Researcher: The target is a SpoIIAA-like protein from Bacteroidota.

Target sequence: MLTKITDVPDYVAAFKATGEVDKDDYKNILMPEVERIDKEHGHIHFLYMLETPVKNFSVGAWIEDAWTGLKHYRGWKKIAIVTNEQAVETITDKIGAIIPGETKGFRLSELEVAKKWVASEN

Starting minibinder: SSLSEAQKESILRIVRSYFSSQVDLFKLVGEENGIDLDDEEYRRELRELEEGFEEIEREIKEELDAQ

Here is the predicted structure of the unmutated complex.
Amino acid sequence: MLTKITDVPDYVAAFKATGEVDKDDYKNILMPEVERIDKEHGHIHFLYMLETPVKNFSVGAWIEDAWTGLKHYRGWKKIAIVTNEQAVETITDKIGAIIPGETKGFRLSELEVAKKWVASEN
Amino acid sequence: SSLSEAQKESILRIVRSYFSSQVDLFKLVGEENGIDLDDEEYRRELRELEEGFEEIEREIKEELDAQ
Repeated sequence: MLTKITDVPDYVAAFKATGEVDKDDYKNILMPEVERIDKEHGHIHFLYMLETPVKNFSVGAWIEDAWTGLKHYRGWKKIAIVTNEQAVETITDKIGAIIPGETKGFRLSELEVAKKWVASEN
Repeated sequence: SSLSEAQKESILRIVRSYFSSQVDLFKLVGEENGIDLDDEEYRRELRELEEGFEEIEREIKEELDAQ
């Protein structure tokens, strides 16, 4: 399940993942908000809090996630991935080298630091 | 403006690299959760993921070739 994190600035797309996540969570919750921000601001600040392991993401969710990353390729300014899962931390660094902007990993205990960082203009 | 062939190839290289990284993540997650690499459901899911990425790549290539 995806829910919006709302205590962030309007130009930040922020989400919390809990339990199982499927492609409809992406199509109905994540993608519309990312689309709105890209259209309104021309750049995207994004925070993803992964309170569930990514094994709970369906294959359809993985495909939609990858499509969202590429669809908005030129828009990514800052990406905060908040997770305690080692595999996600490892790949976050690799993906940060592929996409524009800055990508940074944070521990779940560092959520408030991640919010401040992702919202910063620099 | 129209894209050069070099620009089209550069875009496709980025797409392939990004998908390769996502497949790597899927595999690392399976390993961390102790999933047997020969498990039938795991192999079906990995194939489904790779086929989904191949379809997206084909759609991107068709769009670039229409430029």

Modeller: All structures and binding changes here are computed predictions, and none is confirmed by measurement.

Researcher: With F26M, in its first helix, would the binder hold the target more firmly?

Modeller: No, less firmly, by prediction. The binder's F26 rests against the target's W62, and methionine keeps that contact. Binder L28 and E32 even pick up target T90 and Q86. The likely cost is that a flexible chain covers tryptophan less well than a flat aromatic ring does.

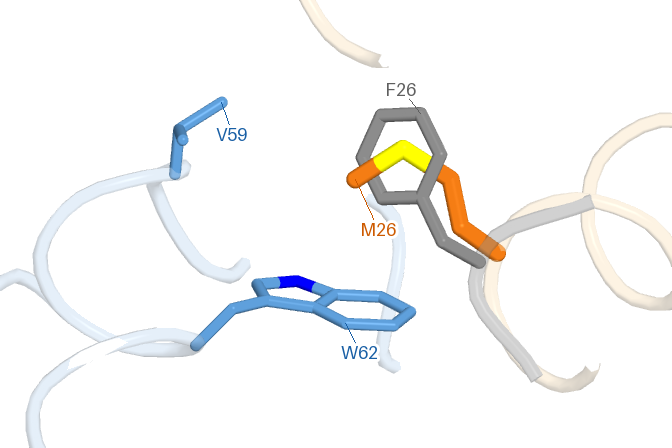
F26M beside target V59 and W62, with the old side chain gray, the new one orange and target residues blue. These views use one predicted model apiece and draw its polar contacts as dashes; the text follows the consensus of the predictions, so the two can differ.

Researcher: Would the F26L variant bind less well than the running best?

Modeller: Yes, it is predicted to bind far less well, and it has no reliable placement on the target. Leucine is hydrophobic too, so greasiness alone seems insufficient beside the target's W62.

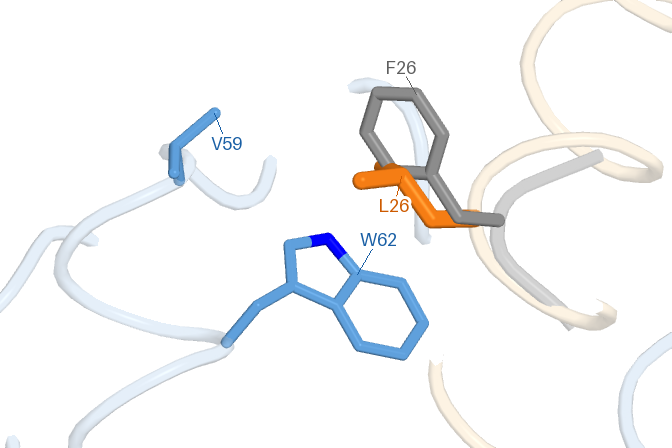
F26L with target V59 and W62.

Researcher: Consider F26S. Does it raise, lower or preserve binding?

Modeller: It lowers predicted binding sharply, again leaving the binding mode uncertain. Small, polar serine offers the target's W62 little surface. Together, these substitutions suggest that the position needs phenylalanine's reach and shape, which methionine imitates best. F26 stays.

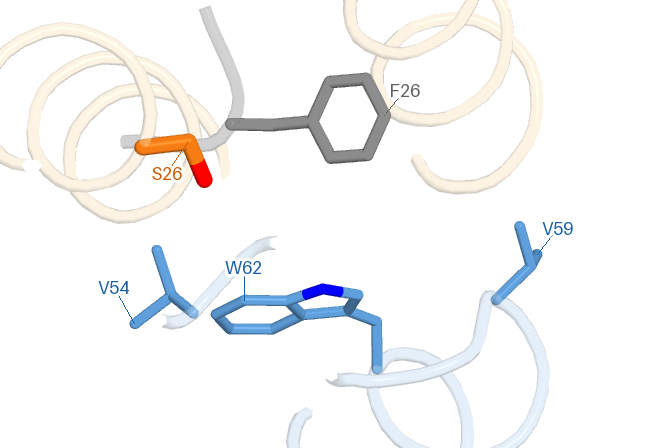
F26S with target V54, V59 and W62.

Researcher: What's the verdict on Y18M, also in the first helix?

Modeller: Very unfavourable, with much weaker predicted binding. The binder's Y18 lies across a hydrophobic patch formed by target A66, L70, I95, I98 and I99. With methionine, no dependable complex emerges, perhaps because a slender chain cannot span that patch as the ring does.

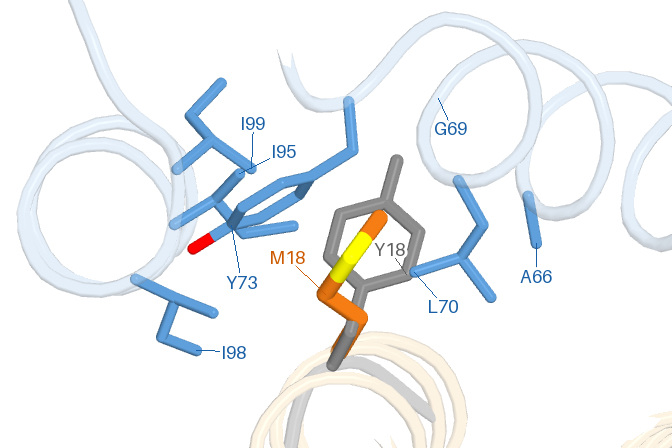
Y18M laid onto the earlier design's pose, with target A66, G69, L70, Y73, I95, I98 and I99.

Researcher: Does E48K, in the second helix, reduce binding?

Modeller: Yes, the predicted reduction is large. Lysine touches the target's V59 just as glutamate does, but the binder shifts, and its E32 loses both its contact with target A87 and its hydrogen bond to that residue's backbone. The charge reversal may be responsible, although E48 has no salt bridge to lose.

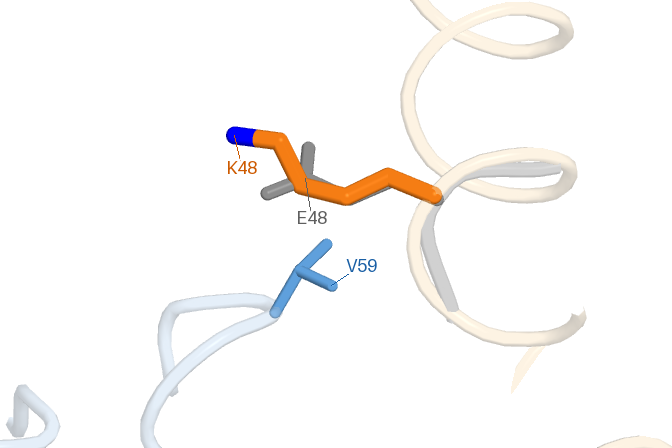
E48K with target V59.

Researcher: Would V15W, in the first helix, give a firmer hold?

Modeller: No, the modelled hold is weaker. Valine and tryptophan both meet the target's L70. Binder F26 gains target V59, but binder S21 leaves target K94, and binder E32 again loses its contact and hydrogen bond with A87. The bulky ring probably nudges the helix out of place without finding a new partner.

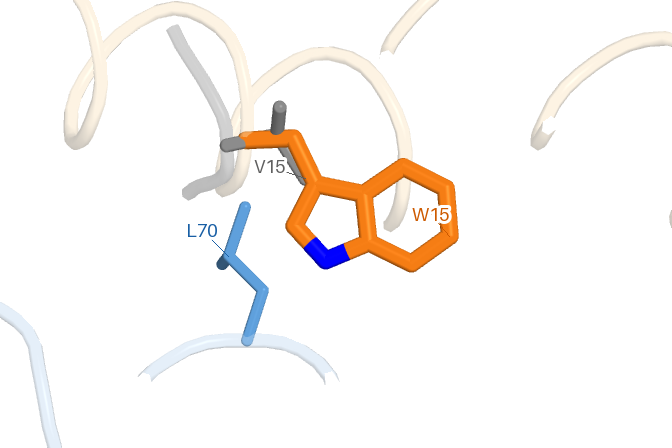
V15W with target L70.

Researcher: Would the E48S variant bind less well than the running best?

Modeller: Yes, less well in the prediction, though the drop is smaller than with lysine. Where glutamate lies against the target's V59, serine only grazes V59 and I63. Length alone cannot explain both variants, since lysine is long. I infer that negative charge also helps here, and that reversing it costs more than removing it.

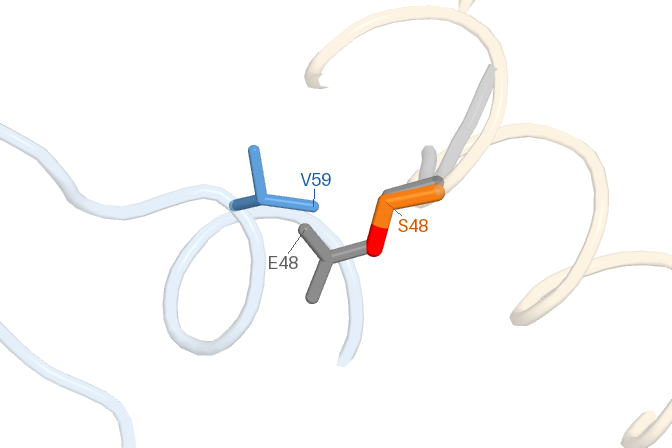
E48S with target V59.

Researcher: Consider Y18D. Does it raise, lower or preserve binding?

Modeller: It lowers predicted binding. Of the target patch that tyrosine covers, aspartate reaches only I98. Binder L25 also loses target A87 and V88, while binder L28 gains T90 and binder V29 gains W62. A short, charged side chain suits this hydrophobic surface poorly, yet it fares less badly than methionine, which the contacts don't explain.

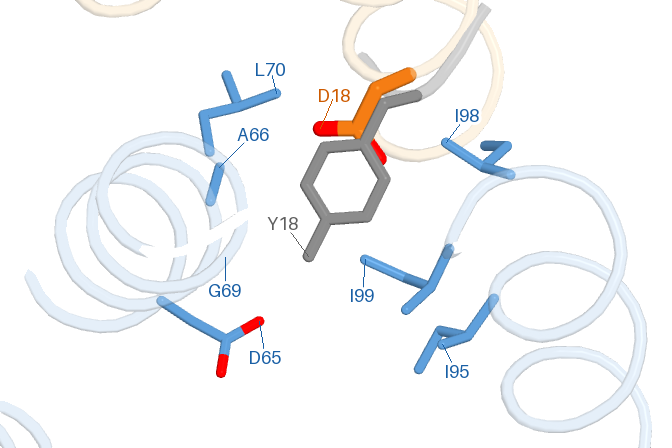
Y18D with target D65, A66, G69, L70, I95, I98 and I99.

Researcher: What's the verdict on L25G, in the first helix?

Modeller: Favourable: predicted binding improves, and this variant becomes the running best. The binder's L25 touches target W62, A87, V88 and I91, whereas glycine just brushes W62 and I91. Binder S21 loses target K94, but binder Q22 now reaches A66 and I95, and binder F26 reaches V59.

Glycine usually destabilises a helix, and giving up hydrophobic contact is usually costly. Here the leucine may act as a spacer, so that removing it lets its neighbours settle against the target.

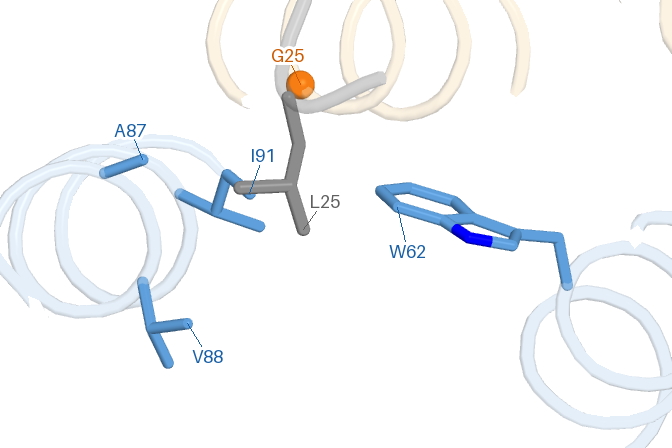
L25G with target W62, A87, V88 and I91.

Researcher: With G25 carried forward, does Y18I reduce binding?

Modeller: Yes, heavily, according to the prediction. In the running best, Y18 covers the same target patch and touches G69 too. With isoleucine, the binder has no clear docking position. A compact, branched side chain presumably cannot replace the broad ring, despite being hydrophobic.

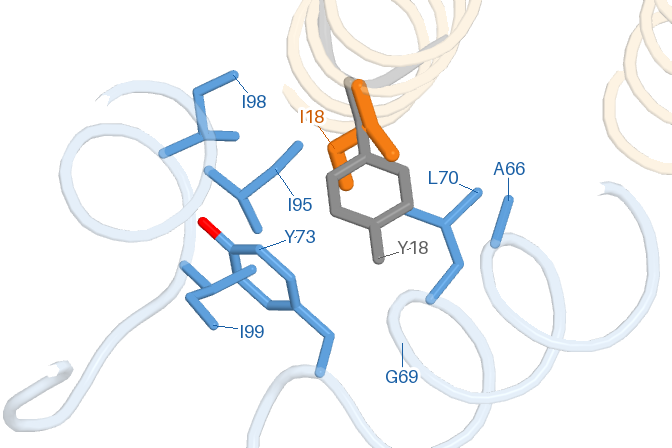
Y18I laid onto the earlier design's pose, with target A66, G69, L70, Y73, I95, I98 and I99.

Researcher: Would E59F, in the second helix, make the binder hold on more firmly?

Modeller: No, it is expected to hold far less firmly, and its placement becomes uncertain. The binder's E59 has no consistent contact with the target, so lost contacts don't explain this. Replacing a charged, helix-friendly residue with a large hydrophobic one might disturb the binder itself.

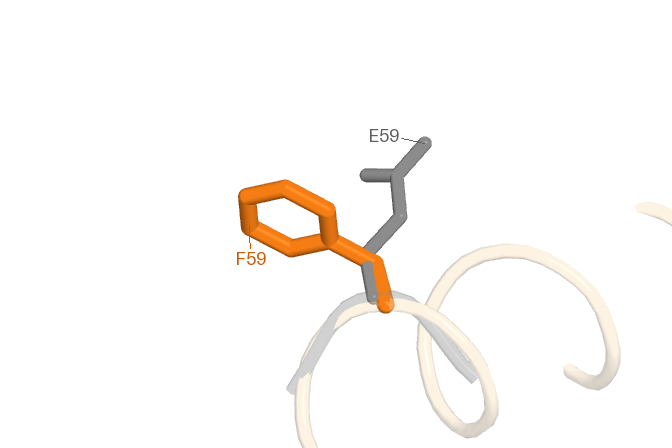
E59F laid onto the earlier design's pose, with no target residue close enough to be drawn.

Researcher: Would the L49V variant bind less well than the running best?

Modeller: Yes, its predicted binding is much weaker. From the second helix, the binder's L49 nestles against target V59 and W62, while the valine variant yields no trustworthy arrangement. Valine is shorter and branches next to the backbone, so it may both fall short of those residues and suit the helix less well.

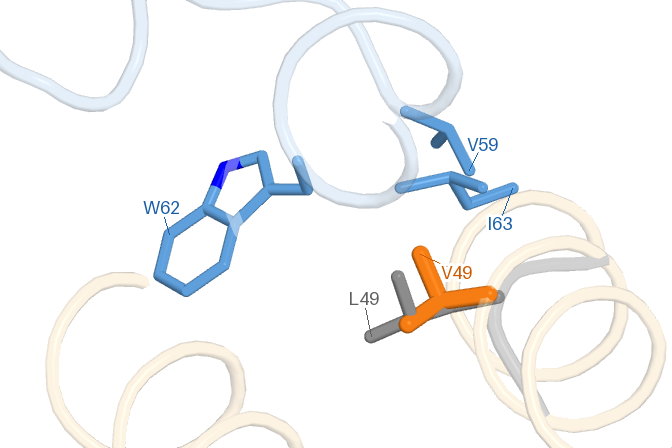
L49V laid onto the earlier design's pose, with target V59, W62 and I63.

Researcher: Consider Y18A. Does it raise, lower or preserve binding?

Modeller: It lowers predicted binding greatly, with no well-defined complex. A methyl group can cover little of the target surface between A66 and I99. Every replacement tried for Y18 removes the aromatic ring and does worse, which suggests that the ring is an anchor.

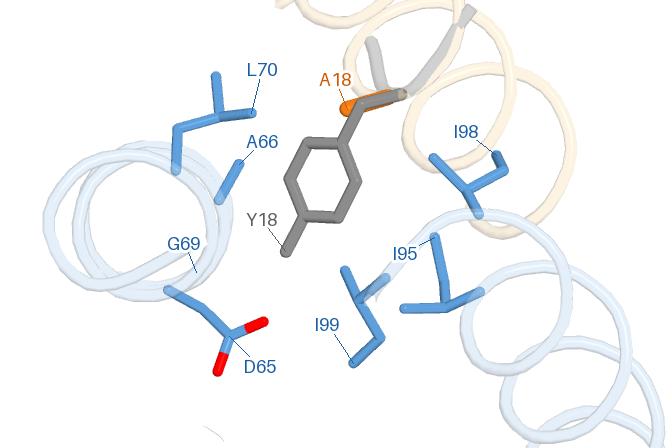
Y18A laid onto the earlier design's pose, with target D65, A66, G69, L70, I95, I98 and I99.

Researcher: What's the verdict on N33D, in the first helix?

Modeller: Strongly unfavourable for predicted binding. Asparagine and aspartate both sit against the target's K55, but the new charge forms no salt bridge with it, and binder Y18 loses target G69. Those changes hardly account for so large a drop. An extra acid beside the binder's E32 and near the target's E85 may bring repulsion.

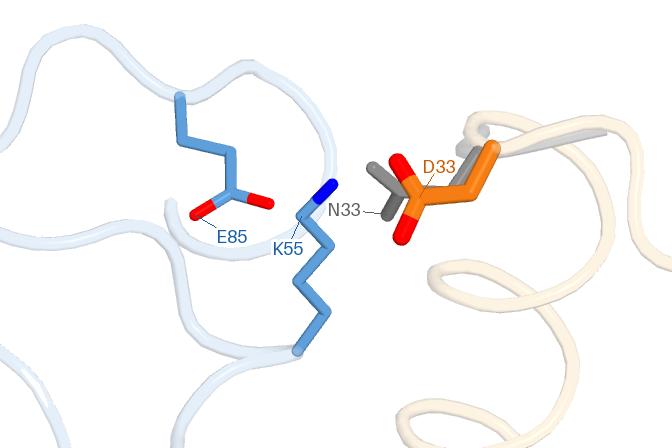
N33D with target K55 and E85.

Researcher: Does Q22Y, in the same helix, reduce binding?

Modeller: No, it increases predicted binding, and the variant becomes the running best. Glutamine touches target A66 and I95. Tyrosine keeps both, extends to W62 and D65, and hydrogen-bonds to D65. Binder Y18 gives up target G69 but gains a hydrogen bond to the backbone of A66. Tyrosine seems well matched to this mixed surface, offering a ring for the hydrophobic residues and a hydroxyl for the acid.

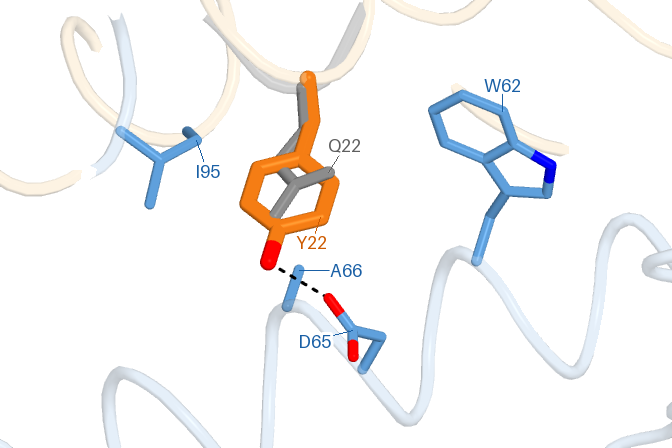
Q22Y with target W62, D65, A66 and I95.

Researcher: With G25 and Y22 in place, would L28A give a firmer hold?

Modeller: No, a far weaker one is predicted. From the first helix, the binder's L28 leans on target A87 and T90, and with alanine the binder finds no convincing position. Alanine favours helices, so the loss of leucine's hydrophobic reach is the likelier cause. L28 stays.

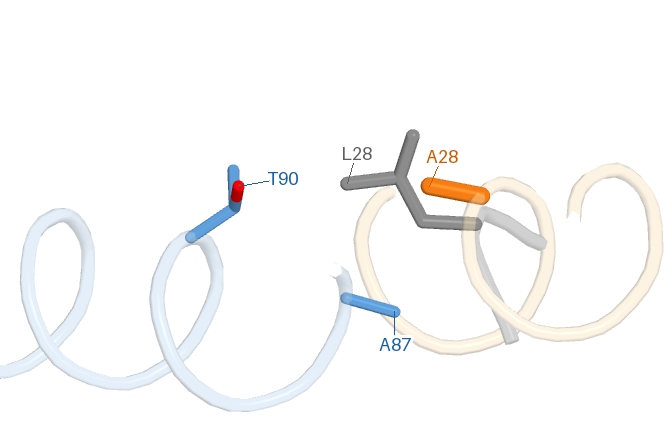
L28A laid onto the earlier design's pose, with target A87 and T90.

Researcher: Which design is best overall?

Modeller: The one carrying L25G and Q22Y. It is predicted to bind far better than the starting design, with a confidently modelled interface.

Final sequence: SSLSEAQKESILRIVRSYFSSYVDGFKLVGEENGIDLDDEEYRRELRELEEGFEEIEREIKEELDAQ

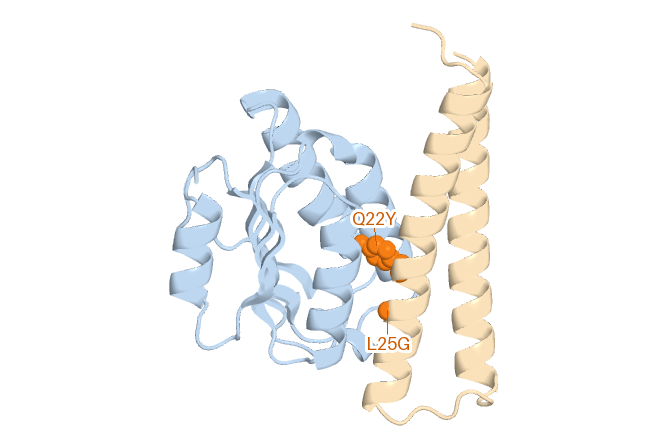
The whole final complex, with the target pale blue, the binder pale orange and the side chains that differ from the start as orange spheres.

Researcher: What does this target want from a binder?

Modeller: The predictions favour aromatic side chains along the binder's first helix, facing a largely hydrophobic, helical target surface. Y18 spans target A66, L70, I95, I98 and I99, Y22 lies against W62 and hydrogen-bonds to D65, and F26 covers V59 and W62. Among these rings, position 25 does better as glycine than as leucine. Y22 is only assessed alongside G25, so it may depend on that extra room.

Around this core, the predictions favour leucine at binder position 28 for target A87 and T90, leucine at 49 and glutamate at 48 for V59, a modest valine at 15 for L70, and neutral asparagine at 33 beside K55. Binder F19, V29, E32, E45, F53 and I56 also touch the target, but their preferences are untested.

The changes to avoid, on these predictions, are removing the rings at binder positions 18 and 26, shortening the leucines at 28 and 49, putting tryptophan at 15, replacing the acid at 48 with lysine or serine, and adding an acid at 33. Even away from the interface, glutamate at 59 is favoured over phenylalanine.